Design review of an antibody Fv against flagellar protein FlbD from Bacillaceae

Target sequence: MIKVRKLNGKEYYLNALYIESIESNPDTTLTLTNGKKLVVADDEKMLVHSVMNFYRQVNLLKVPQEEVLDSEK

Starting heavy (HC) and light (LC) variable domains, each numbered sequentially: VH: QVQLQQPGAELVRPGASVKLSCKASGYNFTNEIYNWFKQRPDQGLEWIGRIVAFDDMTHYNQKFKDKAILTVDRSSSTAYMQLSSLTSEDSAVYYCTRFERDRETGQEYSYWGQGTSVTVSS VL: DVVMTQTPLSLPVSLGDQASISCRSSQTLLNSFGNTNLHWYLQKPGQSPKLLIYKVSNRASGVPDRFSGSGSGTDFTLKISRVEAEDLGVYFCSQGYQSPITFGGGTKLEIK

Predicted structure:
């Protein structure tokens, strides 16, 4: 889970595994894997760093899952 | 086919309010973000704001913060813009739009309604 | 606000001519992802604006290859290599880099 901030300042947690893309138009816009679009107040660069840090933490907890990474994408 | 349907014209009196509709079809309305633009004769386009259909989150151009209110009705797949305290400066064509990026090719699309011509006349 | 300045305001041409439209922004439009959020639209008489070019140089779906976009920093150009009757109308540049989204004042492409 990563913490994100809505444009009204309200914070919430988002499962970063469901983020398909991050764009700036000019709002930081998330497209989720189900096609849903959300905007967040977070800086797009900082949000990318949060997602990357989440992936490191998930991979550390899932060390025996190299086969999943090798078989996809 | 038309994906964003707007009424063609509205005639309103000064000081009144009007609620403009933008009916979506052909896709999942709740997944999208809807922008609104104003175009006056002999003037360029102005961005009014946007609304996220999923959570009603809005972002307004500061110029329009006290003029426009953006809402959605998810059950009818319709985005709305209410304009208040109308003056002759509000006479314009108003467009609703949405952006789409093809998830496989990355091709970008900008879909525009036909526009609603608002005339403020005493 | 980012100010978008288009020149010329009116561009009379003969069919088959090359046309060139300039758009200048009051600041760089390059975002932290490396995208330059400069877009071009065509509005034909009686119609809504239609996207022609997104992010400087990418043609929208169905846009002929006689349309090309270029530029960097604050200076951007739309070129039409051979003007056809269907190309007549008003061209707008827009920026999606900073809120509010802003547009150039438009360039009317018309027959001499």
């Amino acid at each position: 889970m990563i913490k994100v901030r809505k444009l009204n300042g309200k914070e919430y947690y988002l499962n970063a595994l469901y983020i398909e893309s991050i764009e700036s138009n000019p709002d930081t816009t998330l497209t989720l894997t189900n096609g849903k679009k959300l905007v967040v107040a977070d800086d797009e660069k900082m949000l990318v760093h949060s997602v990357m840090n989440f992936y490191r933490q998930v991979n550390l907890l899932k060390v025996p899952q190299e086969e999943v990474l090798d078989s996809e994408k | 086919q038309v994906q964003l349907q707007q009424p063609g014209a509205e005639l309103v009196r000064p000081g009144a309010s009007v609620k403009l509709s933008c009916k979506a079809s052909g896709y999942n309305f709740t997944n999208e973000i809807y922008n609104w633009f104003k175009q006056r004769p002999d003037q360029g386009l102005e961005w009014i704001g946007r609304i996220v259909a999923f959570d009603d989150m809005t972002h307004y151009n500061q110029k329009f913060k006290d003029k426009a209110i953006l809402t959605v009705d998810r059950s009818s797949s319709t985005a709305y813009m209410q304009l208040s305290s109308l003056t002759s400066e509000d006479s314009a064509v108003y467009y609703c739009t949405r952006f789409e990026r093809d998830r496989e090719t990355g091709q970008e699309y900008s879909y525009w309604g036909q526009g609603t011509s608002v005339t403020v006349s005493s | 606000d980012v100010v978008m300045t288009q020149t010329p305001l009116s561009l009379p041409v003969s069919l088959g001519d090359q046309a060139s439209i300039s758009c200048r922004s009051s600041q760089t439009l390059l975002n932290s992802f490396g995208n330059t959020n400069l877009h071009w639209y065509l509005q034909k008489p009686g119609q809504s604006p239609k996207l022609l070019i997104y992010k400087v140089s990418n043609r929208a779906s169905g846009v002929p290859d006689r349309f090309s976009g270029s530029g960097s920093g604050t200076d951007f150009t739309l070129k039409i290599s051979r003007v056809e009757a269907e190309d007549l109308g008003v061209y707008f540049c827009s920026q999606g880099y900073q809120s509010p989204i802003t547009f150039g004042g438009g360039t009317k492409l018309e027959i001499k």

All structures and binding outcomes here are computational predictions, and none was measured.

Candidate 1. The change was LC K55R in CDR-L2, where the lysine only grazed the target's E23. By the model, this candidate was less likely to bind than the starting sequence, which remained the working design. The arginine kept the positive charge but made no stable contact with the target. So little contact was lost that it does not readily explain the decline.

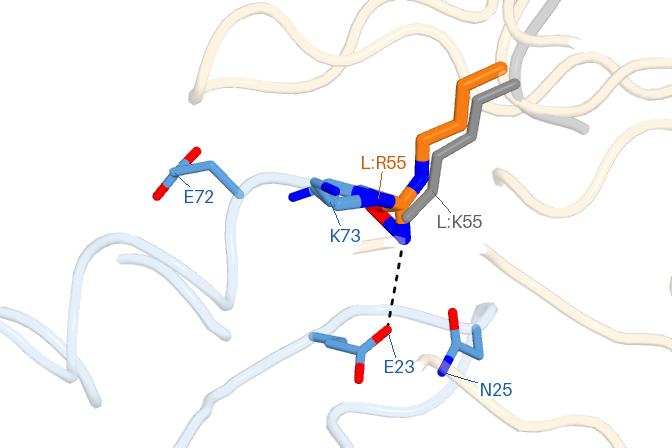
LC K55R near target E23 and N25, with the old side chain in gray, the new one in orange and target residues in blue. Each close-up shows one of several predicted models, with close polar atoms joined by dashes; a bond that most other predictions lack is treated as absent in the text.

Candidate 2. HC R50E was combined with LC Q98I. HC R50, in CDR-H2, formed a salt bridge with target D27 and a hydrogen bond to the backbone of target N25, while LC Q98, in CDR-L3, brushed target P26. The model rated the pair less likely to bind, and it was dropped. The isoleucine stayed peripheral, but the glutamate put a negative charge beside target D27. Trading attraction for repulsion was the likelier cause, although the changes were not separated.

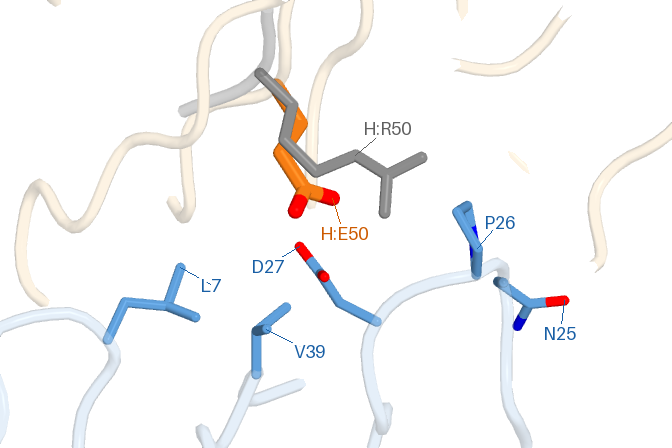
HC R50E beside target N25, P26 and D27.

Candidate 3. LC F33Y added a hydroxyl to a CDR-L1 ring that rested against target I22, E23, S24, E44 and V48. The predicted likelihood of binding was about the same, so the working design stood. The tyrosine kept only target E44 and V48. Elsewhere, LC K55 gained a salt bridge with target E23, and LC S32 lost its hydrogen bond to target E44. These shifts may have offset one another, or may simply have mattered little.

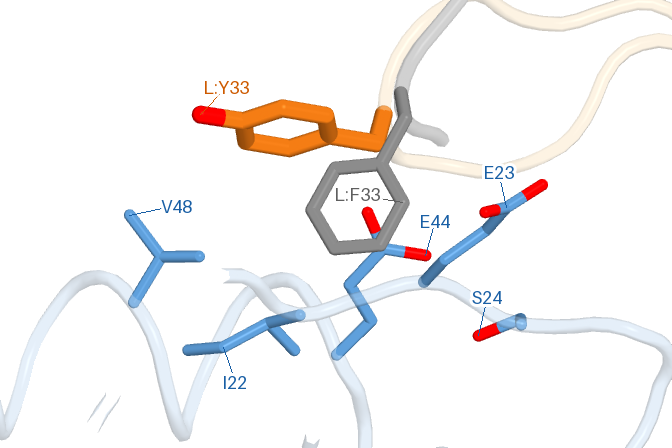
LC F33Y among target I22, E23, S24, E44 and V48.

Candidate 4. HC R101K/R103Y replaced the arginines of CDR-H3. HC R101 was paired with target E23, and HC R103 with target E20, while also hydrogen bonding to the backbone of target T33. The candidate was far less likely to bind, by the model, and was set aside. No reliable complex was predicted, so the new contacts were unknown. Lysine is shorter than arginine and tyrosine is uncharged, so either could have weakened the hold on this acidic strand.

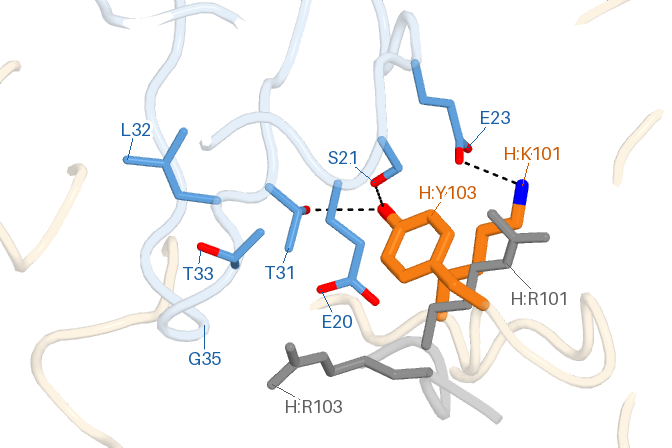
HC R101K/R103Y near target E20, E23 and T33.

Candidate 5. HC N31T altered a CDR-H1 residue that lay against target G35 and K36 and shared a backbone-to-backbone hydrogen bond with target K37. This change alone made binding much less likely in the model, and it was not kept. The Fv could not be placed on the target with confidence. Threonine branches close to the main chain, and may have disturbed the loop shape needed to pair with the target strand.

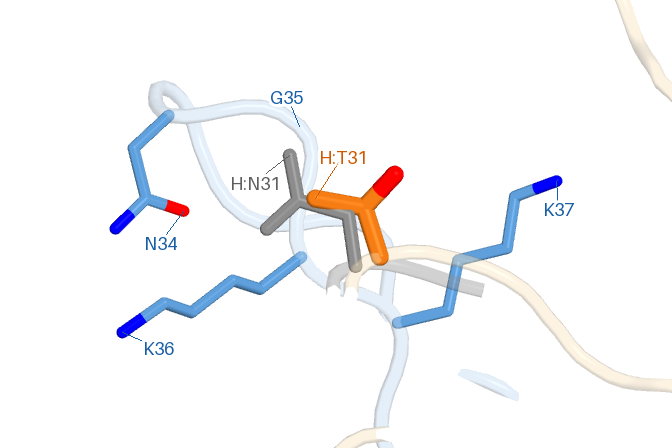
HC N31T beside target G35, K36 and K37.

Candidate 6. The changes were LC S32A/K55E. In CDR-L1, LC S32 hydrogen bonded to target E44 and touched K45 on the same helix, while LC K55 sat at the fringe of target E23. The model judged the result far less likely to bind, leaving the working design as it was. No dependable binding arrangement emerged. Since candidate 3 had lost the serine's hydrogen bond without evident cost, a new acid near target E23 was the stronger suspect, though it was not tested alone.

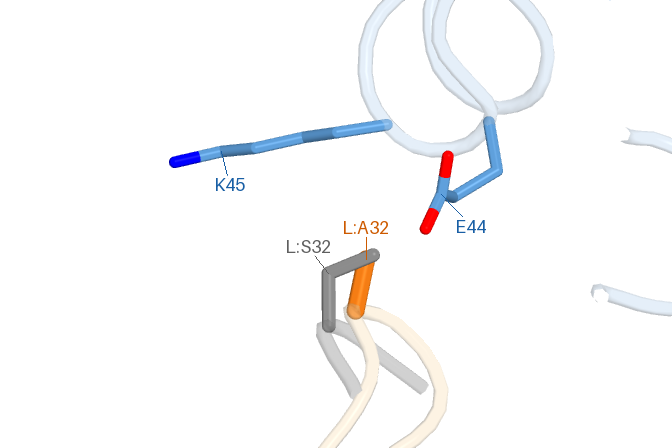
LC S32A next to target E44 and K45.

Candidate 7. HC R50Y came with LC F33D. The arginine had engaged target N25 and D27, and the phenylalanine had covered target I22 to S24, E44 and V48. This candidate was more likely to bind, by the model, and became the working design. The tyrosine lay against target L7, D27 and V39 and hydrogen bonded to D27. The aspartate touched only target E44, despite their like charges, and LC S32 lost its hydrogen bond to that residue. The tyrosine's reach into nonpolar surface offered the more plausible explanation, but the gain could be credited only to the pair.

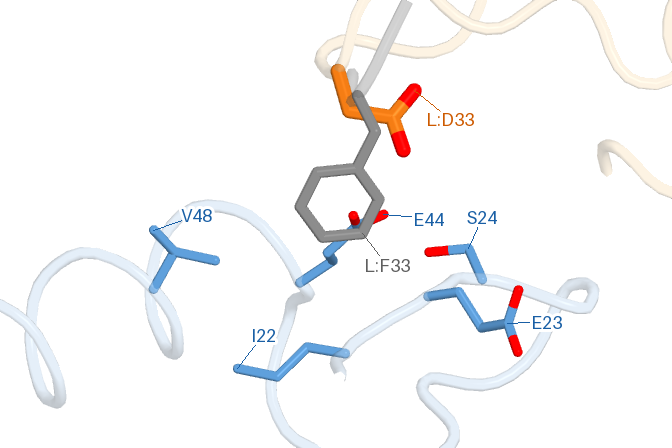
LC F33D with target I22, E23, S24, E44 and V48.

Candidate 8. HC D55W changed a CDR-H2 aspartate that had initially formed a salt bridge with target K6, but in the working design only skimmed target K6 and L38. The modelled likelihood of binding fell sharply, and the aspartate was retained. The tryptophan did make broader contact, reaching target K6, Y12, L38 and V40, so added contact did not account for the result. The ring may have fitted poorly, or the negative charge near target K6 may still have been useful.

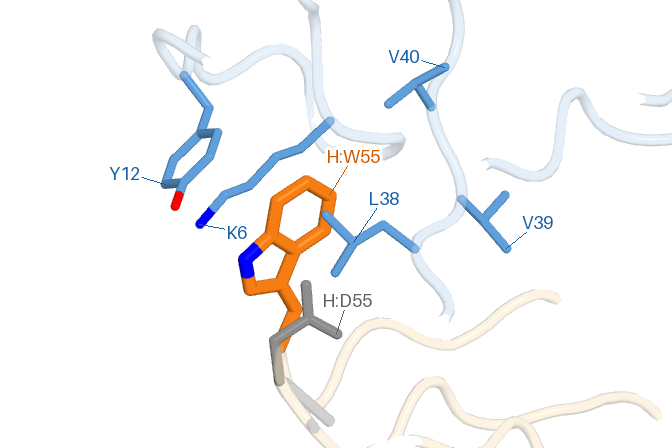
HC D55W among target K6, Y12, L38 and V40.

Candidate 9. LC G96W placed a large side chain in CDR-L3, where the glycine had only slight contact with target S24, N25 and P26. The model found this candidate more likely to bind, and it became the working design, now carrying HC R50Y and LC F33D/G96W. The tryptophan settled against target N25. It probably filled space that glycine had left open beside the target loop, and as the only change it could be credited with the gain.

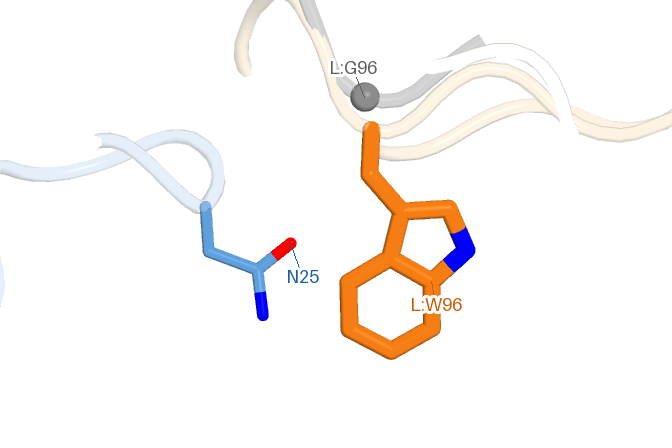
LC G96W beside target N25.

Candidate 10. HC F54Y was paired with LC S99T. HC F54, in CDR-H2, leaned on target K36 and L38, and LC S99, in CDR-L3, lay at the margin of target P26 and D27. Binding was about as likely as before in the model, and neither change was carried forward. The tyrosine kept the same neighbors, while the threonine and LC W96 both came into contact with target P26. These modest additions apparently offered no net benefit.

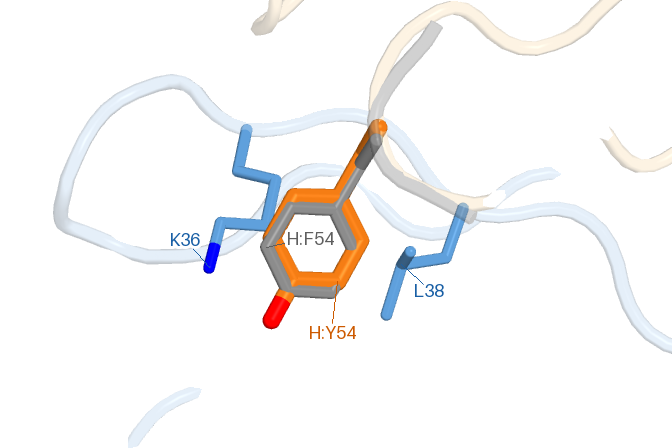
HC F54Y with target K36 and L38.

Candidate 11. HC F54L exchanged the ring resting on target K36 and L38 for an aliphatic side chain. By the model, the candidate was neither more nor less likely to bind, so phenylalanine stayed. The leucine touched the same target residues. Together with the tyrosine result, this suggested that the site needed a fairly large, mostly nonpolar group, whether aromatic or not.

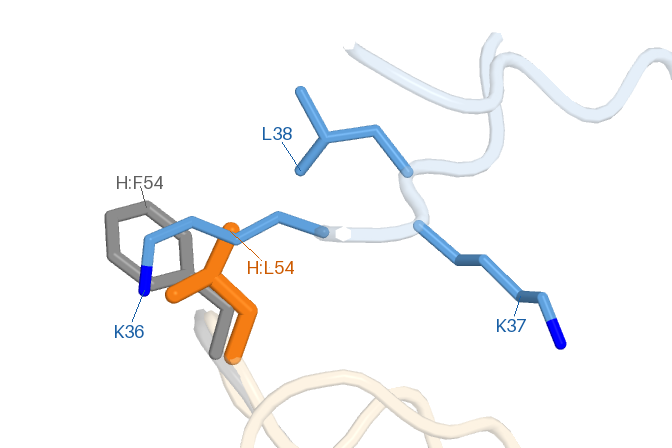
HC F54L alongside target K36, K37 and L38.

Candidate 12. LC S32N lengthened a side chain that by now made only glancing contact with target K45. The predicted chance of binding was essentially unchanged, as was the working design. The asparagine made firmer contact with target K45, but leaning on a flexible lysine at the edge of the interface probably added little.

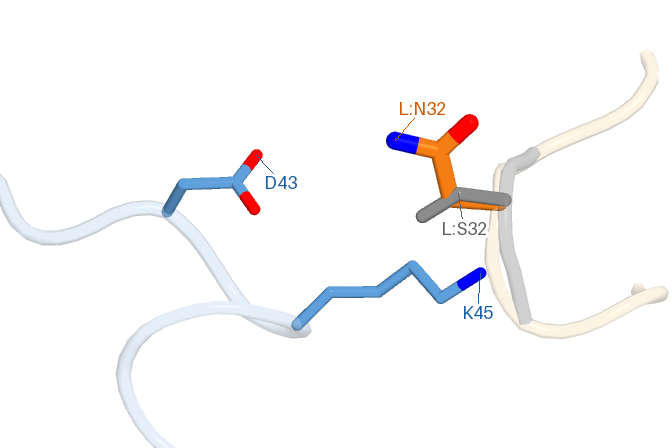
LC S32N near target D43 and K45.

Candidate 13. HC R101I was combined with LC N37Y. The arginine formed the salt bridge with target E23, and the CDR-L1 asparagine hydrogen bonded to the backbone of target S24. The pair was far less likely to bind, according to the model, and was discarded. The prediction gave no trustworthy complex. Isoleucine could not replace the charge, and tyrosine was probably too long to reproduce the hydrogen bond. As in candidate 4, HC R101 was lost alongside another change, so its own share remained uncertain.

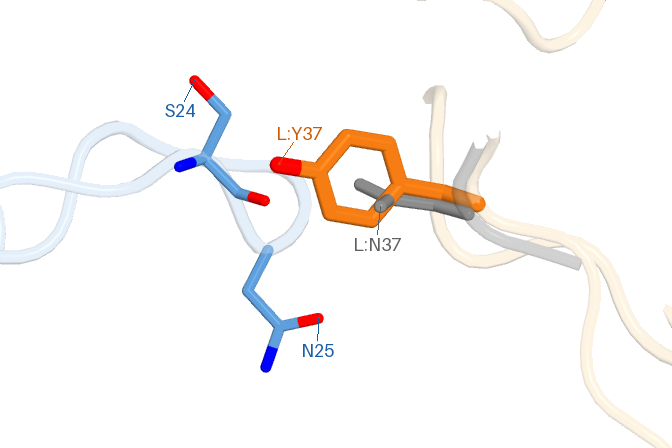
LC N37Y laid onto the earlier design's pose, beside target S24 and N25.

Candidate 14. The changes were HC E32I and LC S99P. The CDR-H1 glutamate formed a salt bridge with target K37, and the serine lightly touched target P26 and D27. In the model, binding became much less likely, and both changes were dropped. The position of the Fv on the target was left uncertain. Removing the partner of target K37 could have been responsible, as could proline's constraint on the CDR-L3 backbone.

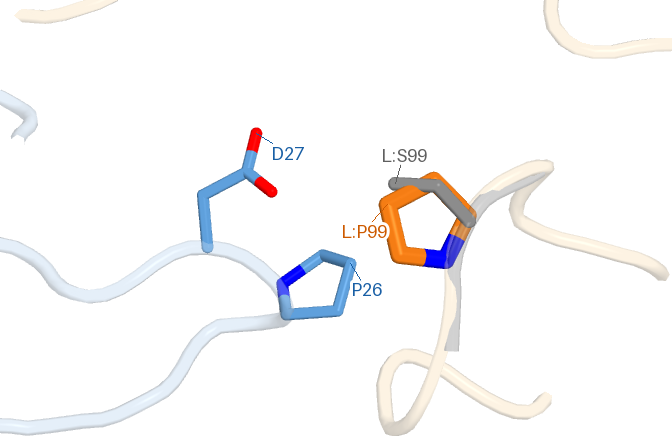
LC S99P laid onto the earlier design's pose, beside target P26 and D27.

Candidate 15. HC I33L came with LC S99Y. The CDR-H1 isoleucine lay against target K37, while the serine was marginal to target P26 and D27. The model rated this candidate less likely to bind, and the working design was kept. The tyrosine touched target P26 and D27 and hydrogen bonded to the backbone at N25 and D27. However, the leucine left target K37 and only grazed V39, LC W96 lost target N25, and HC H59 lost target L7. The new contacts seemed to come at the expense of more useful ones.

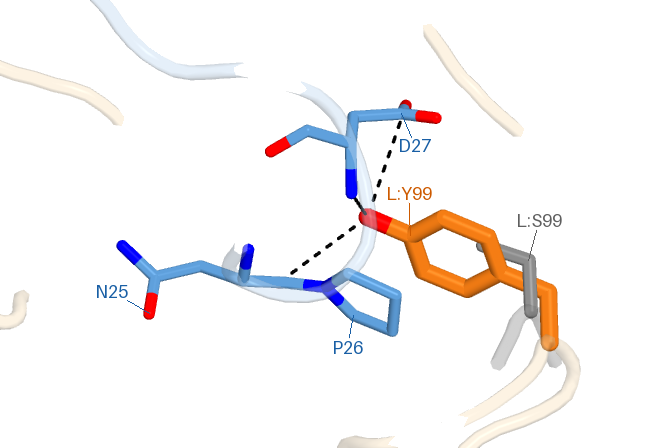
LC S99Y with target N25, P26 and D27.

Candidate 16. HC Y50N shortened the side chain that spanned target L7, D27 and V39 and hydrogen bonded to D27. The candidate was far less likely to bind, by the model, so tyrosine remained. The asparagine scarcely reached target P26 and D27, and a new salt bridge between LC K55 and target E23 did not compensate. Across arginine, glutamate, tyrosine and asparagine, this position appeared to favor a long side chain able to donate a hydrogen bond to target D27.

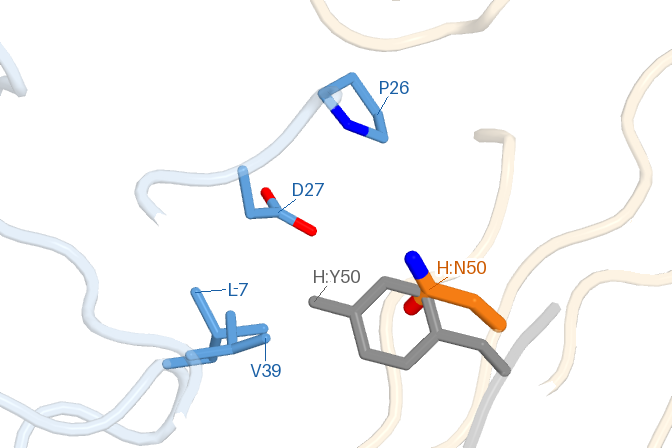
HC Y50N among target L7, P26, D27 and V39.

The best design overall was candidate 9, with HC R50Y and LC F33D/G96W. By the model, it was far more likely to bind than the starting Fv, and its interface was predicted with confidence.

Final sequences: VH: QVQLQQPGAELVRPGASVKLSCKASGYNFTNEIYNWFKQRPDQGLEWIGYIVAFDDMTHYNQKFKDKAILTVDRSSSTAYMQLSSLTSEDSAVYYCTRFERDRETGQEYSYWGQGTSVTVSS VL: DVVMTQTPLSLPVSLGDQASISCRSSQTLLNSDGNTNLHWYLQKPGQSPKLLIYKVSNRASGVPDRFSGSGSGTDFTLKISRVEAEDLGVYFCSQWYQSPITFGGGTKLEIK

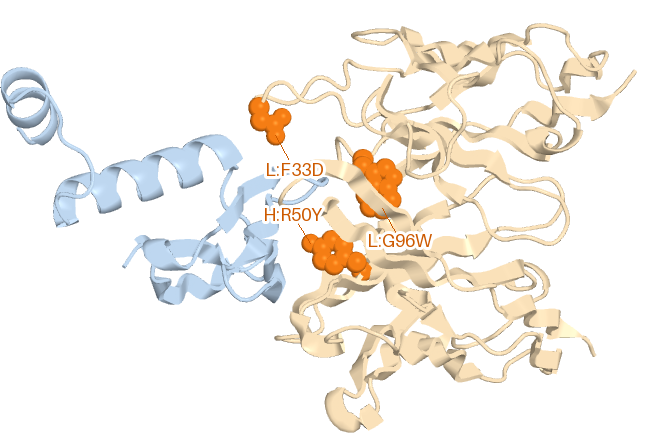
The final complex, with the target in pale blue, the binder in pale orange and the side chains changed from the start as orange spheres.

The predictions favored a large hydrogen bond donor at HC 50, best supplied by a tyrosine that met target D27 while covering L7 and V39. They also favored tryptophan at LC 96 against target N25. Along the target strand from G35 to V39, they favored keeping HC N31 for backbone pairing and a sizeable, mostly nonpolar residue at HC 54. Changes made in pairs gave less certain support for HC E32 and I33 at target K37, HC R101 and R103 at target E23 and E20, and LC N37 at the backbone of target S24.

The edge facing the target's E44 and K45 helix seemed more permissive, accepting asparagine at LC 32 and needing no aromatic ring at LC 33. The predictions argued against a short or acidic side chain at HC 50, threonine at HC 31, tryptophan at HC 55 and replacing LC K55 with arginine or, less certainly, glutamate. Added bulk was favored where it appeared to fill open space while leaving the established contacts and charge pairs in place.